The binder covers a patch on a bacterial methylated-DNA--[protein]-cysteine S-methyltransferase, a DNA repair enzyme. The patch consists of a helix near the C-terminus, the glycine-rich loop before it and the edge of a second loop. All structures and effects on binding described here are computed by a predictive model, not measured.

Target sequence: MPDRFRGDKVTYEISDCILGKVLVAQTSTGLCTVLFGDSEQELVDELRSRSAGAELQAGQTGSGPTGSGQTATASVVQLIRKPNEAVRVPLDIRGTEFQQKVWQQLRVIPCGSTMGYSQVAVAIGHPTAARAVAGACAANPIAVVIPCHRVIAADGGLGGYRWGIKRKLRLLQSEQSV

Starting binder, a 69-residue minibinder: QFTKRIYRELLRLFKRLLNSEDDEEMRRIIREAIEILREYEKKQGGNKKISILIVLRFMYKLLEEEEKQ

Folding the sequences together gives this model.
């Protein structure tokens, strides 16, 4: 990826959740990154590779535009726990034009529902691009908030997930109980 | 609605699924569960599409019933 974050300050915070460790990162514009992992070092390394050109700073994420006092990190952890509730956090989504089309389509998949990769490809006007859609899902910068875990294989099975299909399964399972 | 054999087979698969850390094993278990549920649906005269969401609903129901017994 080019240096899409050149000149940005990226503040990140790592928290525990039911899926292990979650890293939540934001720019002055909004939430830019949510990642899962098993160690802080793994998460920081992945953040660094995704945010080339940025100045990374560990710290508490802001409560920012909500004005409610709830931080971006708290909002993400709450969304993992209660996936049917809206998250009102400004986003700073960075990616190619194709990636952003895919991610916008993913955001309209309701909690408890799924789409196939080819269904997403059709929906964004690129009906033969299911493999490229899968690539865009794997490149998702903001786990859960952009719900790529809701995209499944054509045979009805899980497909892949950037952070492991066990996490995908647990996310889908939690959406069945809301 | 299930025969006791299908119930036990699905329950075994779901217990293996919950304990697996291997992505390929998990995919195989889910495909197997889909196939079992798809055949059951056919024998009941239905045409319900079987996917991971249906598998998860059955898994939750069966594990909950196992706990009550």
């Amino acid at each position: 990826m080019p240096d899409r974050f050149r000149g940005d300050k990226v503040t990140y915070e790592i928290s525990d959740c039911i899926l292990g460790k979650v890293l939540v990162a934001q720019t002055s514009t909004g939430l830019c990154t949510v990642l899962f992992g098993d160690s802080e070092q793994e998460l920081v390394d992945e953040l660094r590779s995704r945010s080339a050109g940025a100045e990374l700073q560990a710290g508490q994420t802001g409560s920012g535009p909500t004005g409610s006092g709830q931080t971006a990190t708290a909002s993400v952890v709450q969304l993992i726990r209660k996936p049917n509730e809206a998250v009102r956090v400004p986003l700073d989504i960075r990616g190619t034009e194709f990636q952003q089309k895919v991610w916008q389509q993913l955001r309209v998949i309701p909690c408890g529902s799924t789409m196939g990769y080819s269904q997403v490809a059709v929906a964004i006007g690129h009906p033969t691009a299911a493999r490229a859609v899968a690539g865009a899902c794997a490149a998702n910068p903001i786990a859960v908030v952009i719900p790529c875990h809701r995209v499944i294989a054509a045979d009805g099975g899980l497909g892949g997930y950037r952070w492991g299909i066990k996490r995908k399964l647990r996310l889908l399972q939690s959406e069945q109980s809301v | 609605q299930f025969t006791k054999r299908i119930y036990r087979e699905l329950l075994r698969l779901f217990k293996r699924l919950l304990n697996s850390e291997d992505d390929e094993e998990m995919r195989r278990i889910i495909r197997e569960a889909i196939e079992i549920l798809r055949e059951y649906e056919k024998k009941q005269g239905g045409n319900k599409k079987i996917s991971i969401l249906i598998v998860l609903r059955f898994m939750y129901k069966l594990l909950e019933e196992e706990e009550k017994q």

Residues numbered above 100 belong to the target, and the rest to the binder. Each step modifies the current lead, initially the starting binder.

The first step combines S20W and D23L. S20, in a loop, hydrogen-bonds through its backbone to target K166, while D23, in helix 2, packs on I165 and bonds to its backbone. Predicted affinity is greatly diminished, and the pair is dropped. Both new residues pack there without hydrogen bonds, suggesting that added hydrophobic bulk does not repay the lost polar contacts.

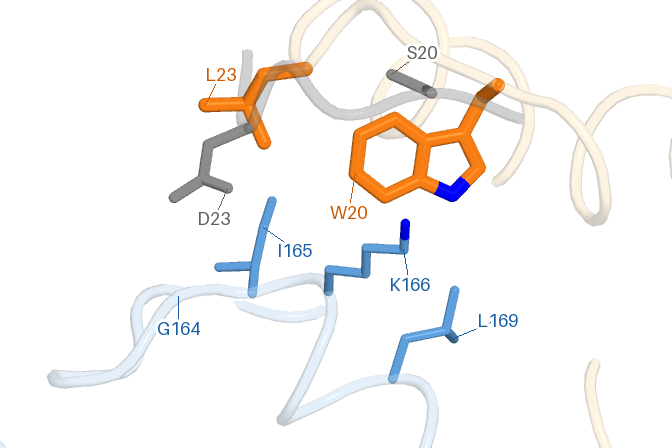
S20W and D23L near target I165 and K166, with old side chains gray, new ones orange and target residues blue. Dashes in these pictures mark polar contacts in a single prediction; some don't hold up in repeat predictions, and the text doesn't count them.

L53A and Y60Q alter helix 3, where L53 packs on target T114 and Y60 has no steady contact. With these, the binder is predicted to bind more tightly, and it becomes the current lead. A53 only grazes T114 and Q176, Q60 reaches S177, and M59 meets Q173. Smaller side chains may let this helix settle closer, though neither substitution is tested alone.

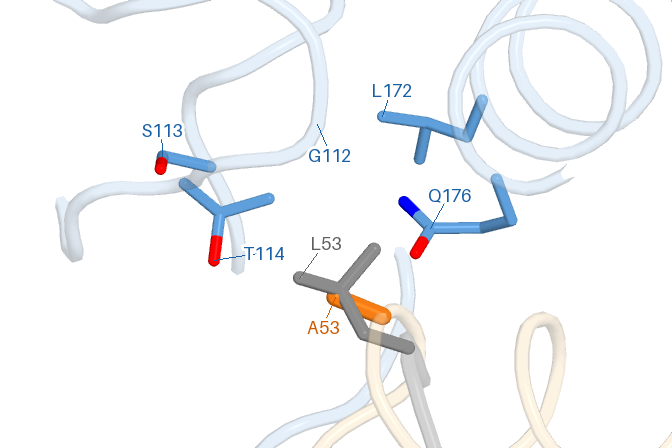
L53A near target T114 and Q176.

L17V changes a helix 1 residue that packs on target L169 and bonds to K166; I52S changes a helix 3 residue lying against I152 and L158. When both are applied, binding should weaken, so the lead stands. V17 scarcely reaches its partners, and S52 adds a hydrogen bond to G156 but leaves I152. Lost hydrophobic packing is the likely cost.

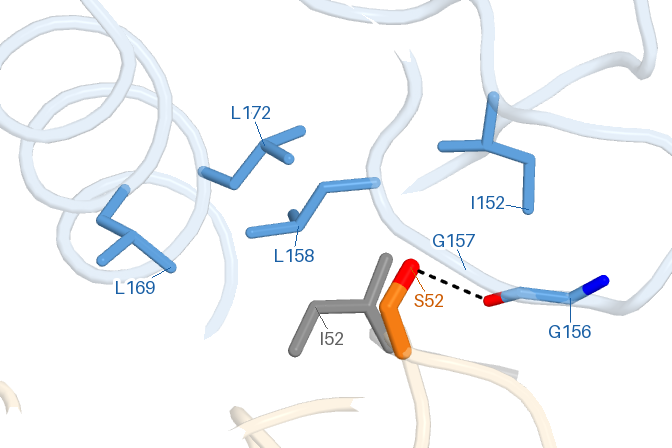
I52S near target I152, G156 and L158.

Next come R27K and K61A. R27, in helix 2, bonds to the backbone of target G159 and packs on I165; K61 has no steady contact. Predicted affinity is diminished, and neither is kept. K27 retains the packing but not the bond, and A61 remains off the interface, hinting that positive charge alone cannot replace arginine.

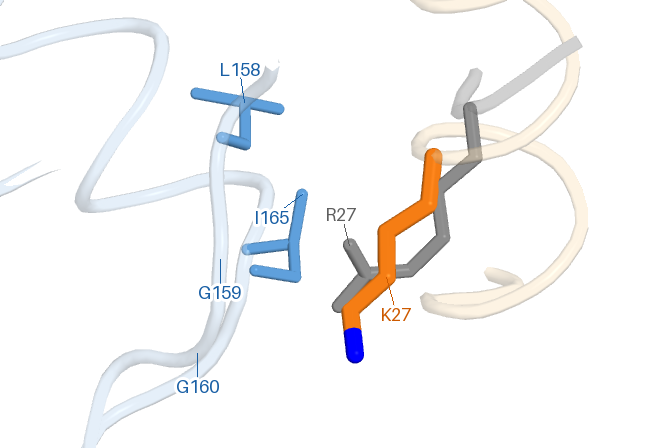
R27K near target G159 and I165.

I30W and I34S replace helix 2 residues that rest on target L158 and G156, respectively. The binder is expected to bind about as tightly, and the lead is unchanged. W30 bonds to the G156 backbone and extends to G157 and L169, but S34 loses contact, as does the backbone bond from I52 to G156. Gains and losses probably cancel.

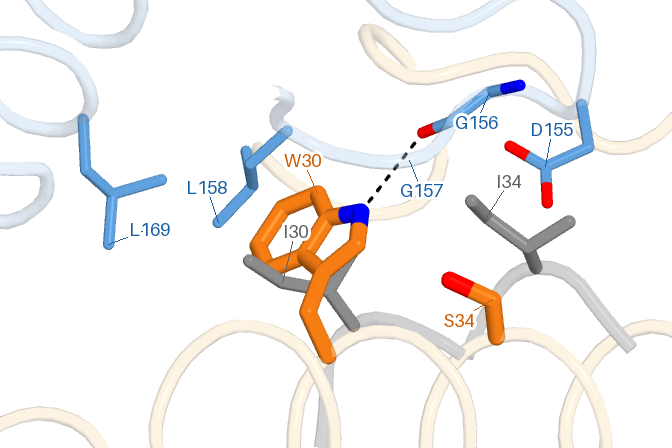
I30W and I34S near target G156, L158 and L169.

M26D and I34E introduce acids into helix 2, where M26 packs on target I165 and K166, and I34 on G156. Binding should weaken sharply, and the variant is discarded. The binder shifts position: D26 touches only K166, while E34 bonds to the L158 backbone. A short, charged side chain is probably a poor cover for hydrophobic I165.

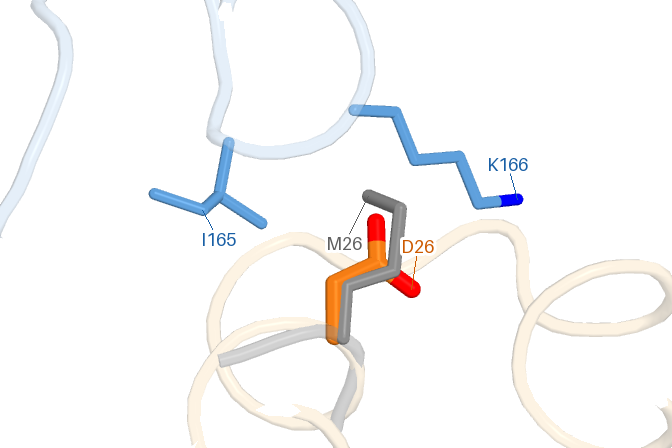
M26D near target I165 and K166, with the old binder superimposed on the variant.

M26W enlarges the same methionine, and S51E changes a loop residue resting on target G156. Predicted affinity falls far below that of the lead, which stays. The model cannot place this binder reliably, so crowding by tryptophan or an ill-placed charge remains conjecture.

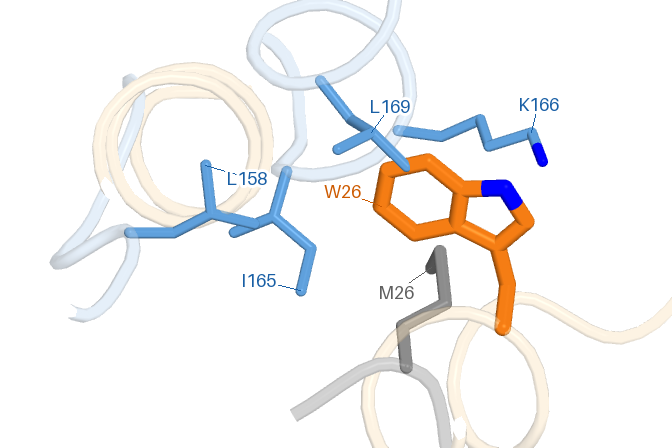
M26W overlaid on the lead's complex, near target I165 and K166.

S20G and R27E alter the residues bonded to target K166 and G159. The binder is predicted to bind less tightly, and both are rejected. E27 keeps only its packing on I165, G20 scarcely meets K166, and the backbone bonds from L17 and L18 to K166 disappear. Glycine may loosen the turn that presents these groups.

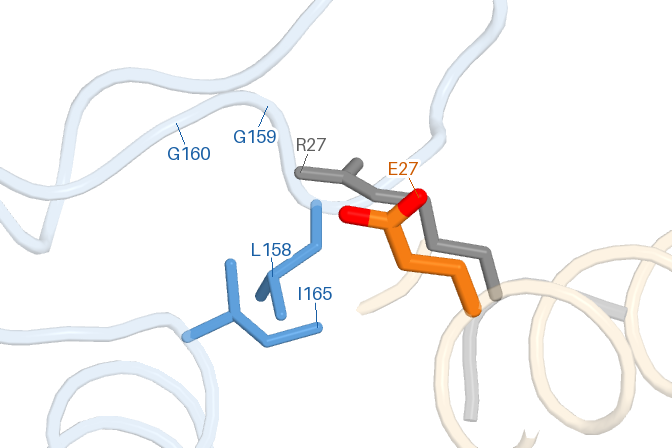
R27E near target G159 and I165.

D23S shortens a residue touching target I165, while L56F enlarges the helix 3 leucine nestled among L169, L172 and Q173. Binding should weaken markedly, so the lead is retained. S23 nearly loses I165. F56 adds Q176, but I52 leaves I152 and M59 leaves Q173, as though the ring props the helix away.

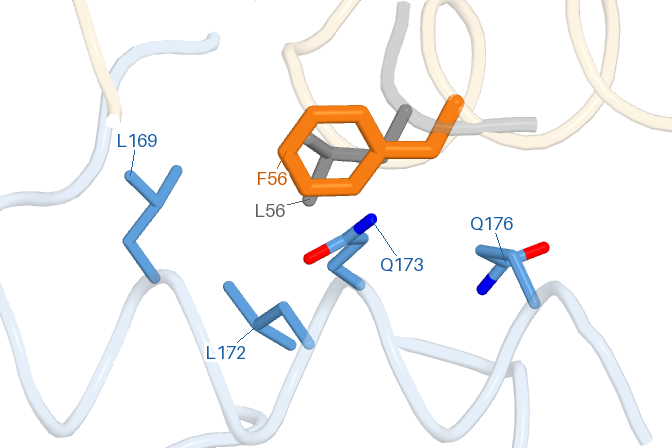
L56F among target L169, L172, Q173 and Q176.

S20G returns with L56P, affecting the backbone bond to target K166 and the packing around L172. Predicted affinity is greatly diminished, and the pair is set aside. No dependable binding arrangement emerges. Proline lacks the amide hydrogen a helix needs and plausibly distorts helix 3.

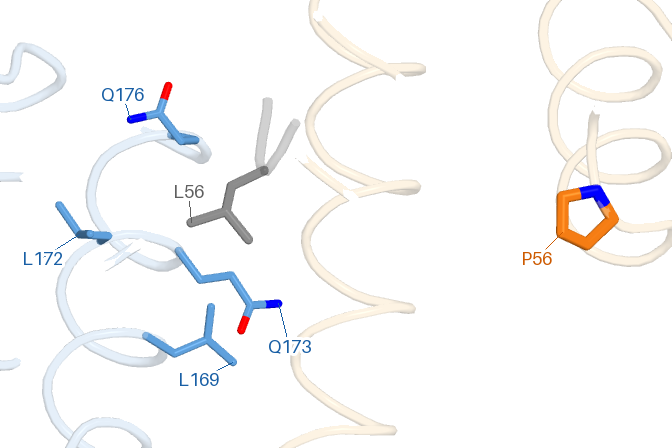
L56P overlaid on the lead's complex, near target L169, L172 and Q173.

L17F and R27Y put rings in place of the leucine on target L169 and the arginine on G159 and I165. The binder is expected to bind far less tightly, and the lead stands. F17 packs on L169 without the bond to K166, Y27 preserves arginine's contacts, and I30 leaves L158. The two rings may crowd this region, although the contacts do not fully explain so large a loss.

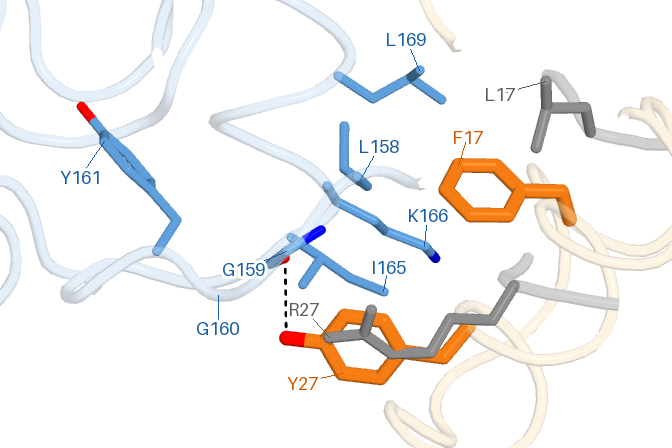
L17F and R27Y near target G159, I165 and L169.

I30L reshapes the residue on target L158, and A53V enlarges one that only brushes T114 and Q176. Binding should weaken, and neither is carried forward. L30 adds L169 and V53 packs on T114, but I52 loses L158 and L56 loses Q173. The new contacts seem to come at the expense of those made by helix 3.

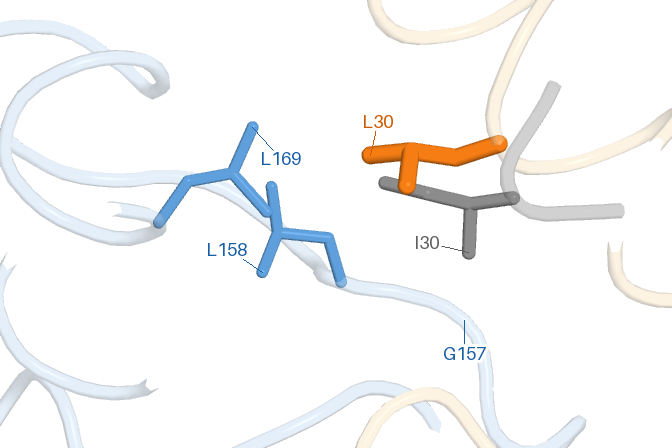
I30L near target L158 and L169.

L17A, I30Y, I50F and I52M arrive together. The original residues touch target K166 and L169 (L17), L158 (I30), G156 (I50, faintly), and I152, G156 and L158 (I52). Predicted affinity drops steeply, leaving the lead in place. The model finds no trustworthy placement, so the responsible substitution cannot be identified.

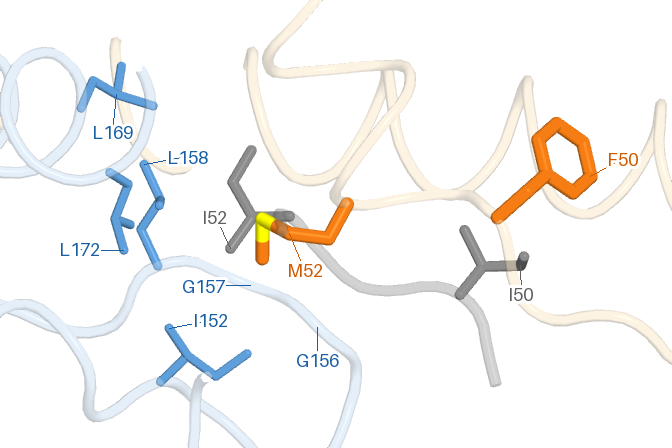
I50F and I52M overlaid near target I152, G156 and L158.

The next step applies L18M, I30V, S51N and E67L. L18 bonds through its backbone to target K166, I30 packs on L158, S51 rests on G156, and E67 has no steady contact. The binder is predicted to bind more tightly and becomes the current lead. M18 keeps its bond and adds L169 and Q173, N51 adds I152, V30 still covers L158, and L67 stays clear. The extra reach at 18 and 51 is a plausible, unseparated cause.

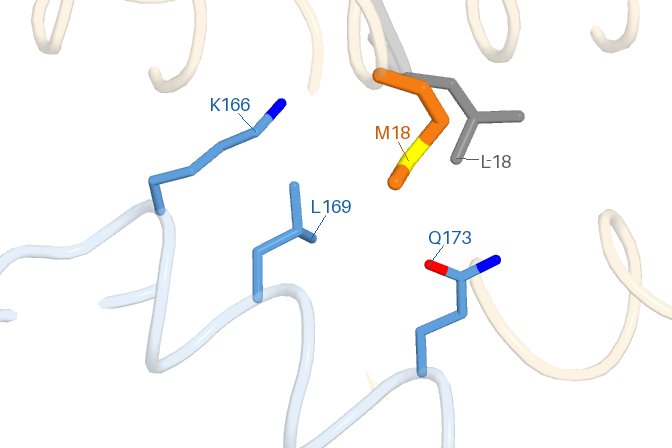
L18M near target K166, L169 and Q173.

I34L and R38K change helix 2 residues touching target G156 and D155. They are joined by L56A, at the L169, L172 and Q173 site, and R57K, replacing hydrogen bonds to G112 and Q176. Binding should weaken greatly, and all four are dropped. K38 keeps its bond, but L34 only skims the loop and K57 loses both of its bonds. A56 has the same neighbors as leucine yet probably fills the space poorly.

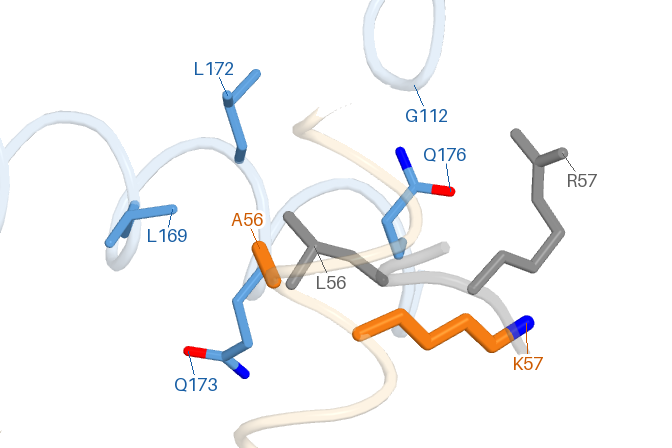
L56A and R57K near target G112, L172 and Q176.

L17F is now paired with R27H. L17 still contacts target K166 and L169, and R27 contacts G159 and I165. Predicted affinity improves, making this the current lead. F17 spans L158, I165, K166 and L169, H27 packs on G159 and I165 without a hydrogen bond, and F14 joins L169. Since L17F fared badly beside Y27, its value seems to depend on context: the smaller histidine, or the intervening substitutions such as I30V, may give it room.

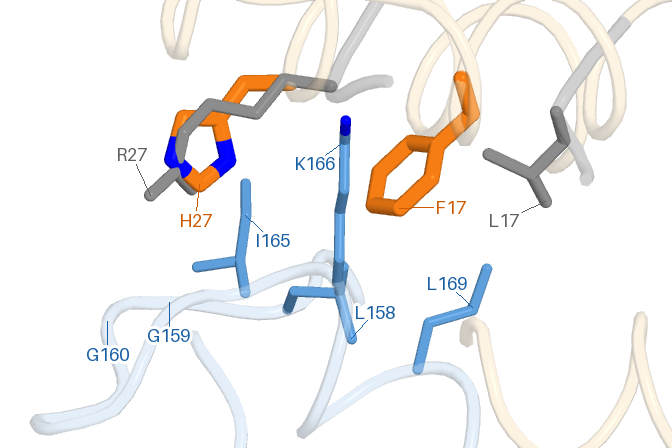
L17F and R27H near target L158, G159, I165 and L169.

M26V shortens the residue on target I165 and K166, and R57Q replaces the arginine that packs on and bonds to Q176. The binder is expected to bind far less tightly, and the lead is kept. V26 loses K166, Q57 hardly reaches Q176, and F17 slips from L158 and I165. Both replacements appear too short.

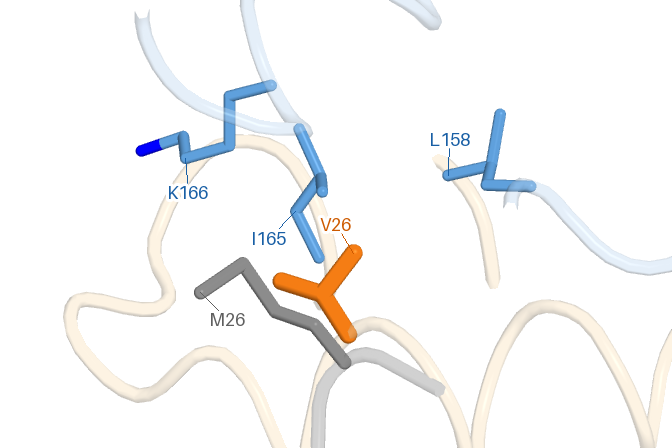
M26V near target I165 and K166.

The best design carries L17F, L18M, R27H, I30V, S51N, L53A, Y60Q and E67L, and is predicted to bind far better than the starting binder, with a confidently modelled interface.

Final sequence: QFTKRIYRELLRLFKRFMNSEDDEEMHRIVREAIEILREYEKKQGGNKKINIAIVLRFMQKLLEEELKQ

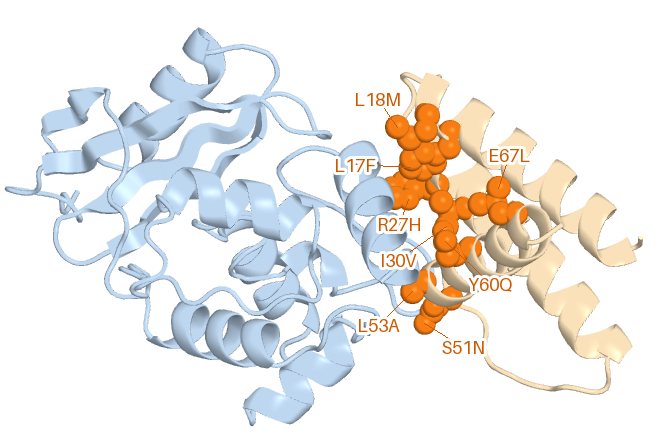
The final complex, with the target pale blue, the binder pale orange and substituted side chains as orange spheres.

Because substitutions were made in groups, preferences at single positions remain inferences. The predictions favor close hydrophobic cover of target L158, I165, L169 and L172, supplied by phenylalanines at 14 and 17, methionine at 26, valine at 30, isoleucine at 52 and leucine at 56. Around this core they favor backbone hydrogen bonds from M18 and S20 to K166 and from I52 to G156, together with an arginine at 57 long enough to bond to Q176. Histidine at 27, asparagine at 51, a small residue at 53 and glutamine at 60 suit the rim.

The predictions argue against shortening, enlarging or charging M26, replacing L56 or R57, putting serine at 52, or putting glycine or tryptophan at 20. Aromatic bulk is favored only where its neighbors accommodate it, and a new contact appears to be of little use if it displaces existing packing.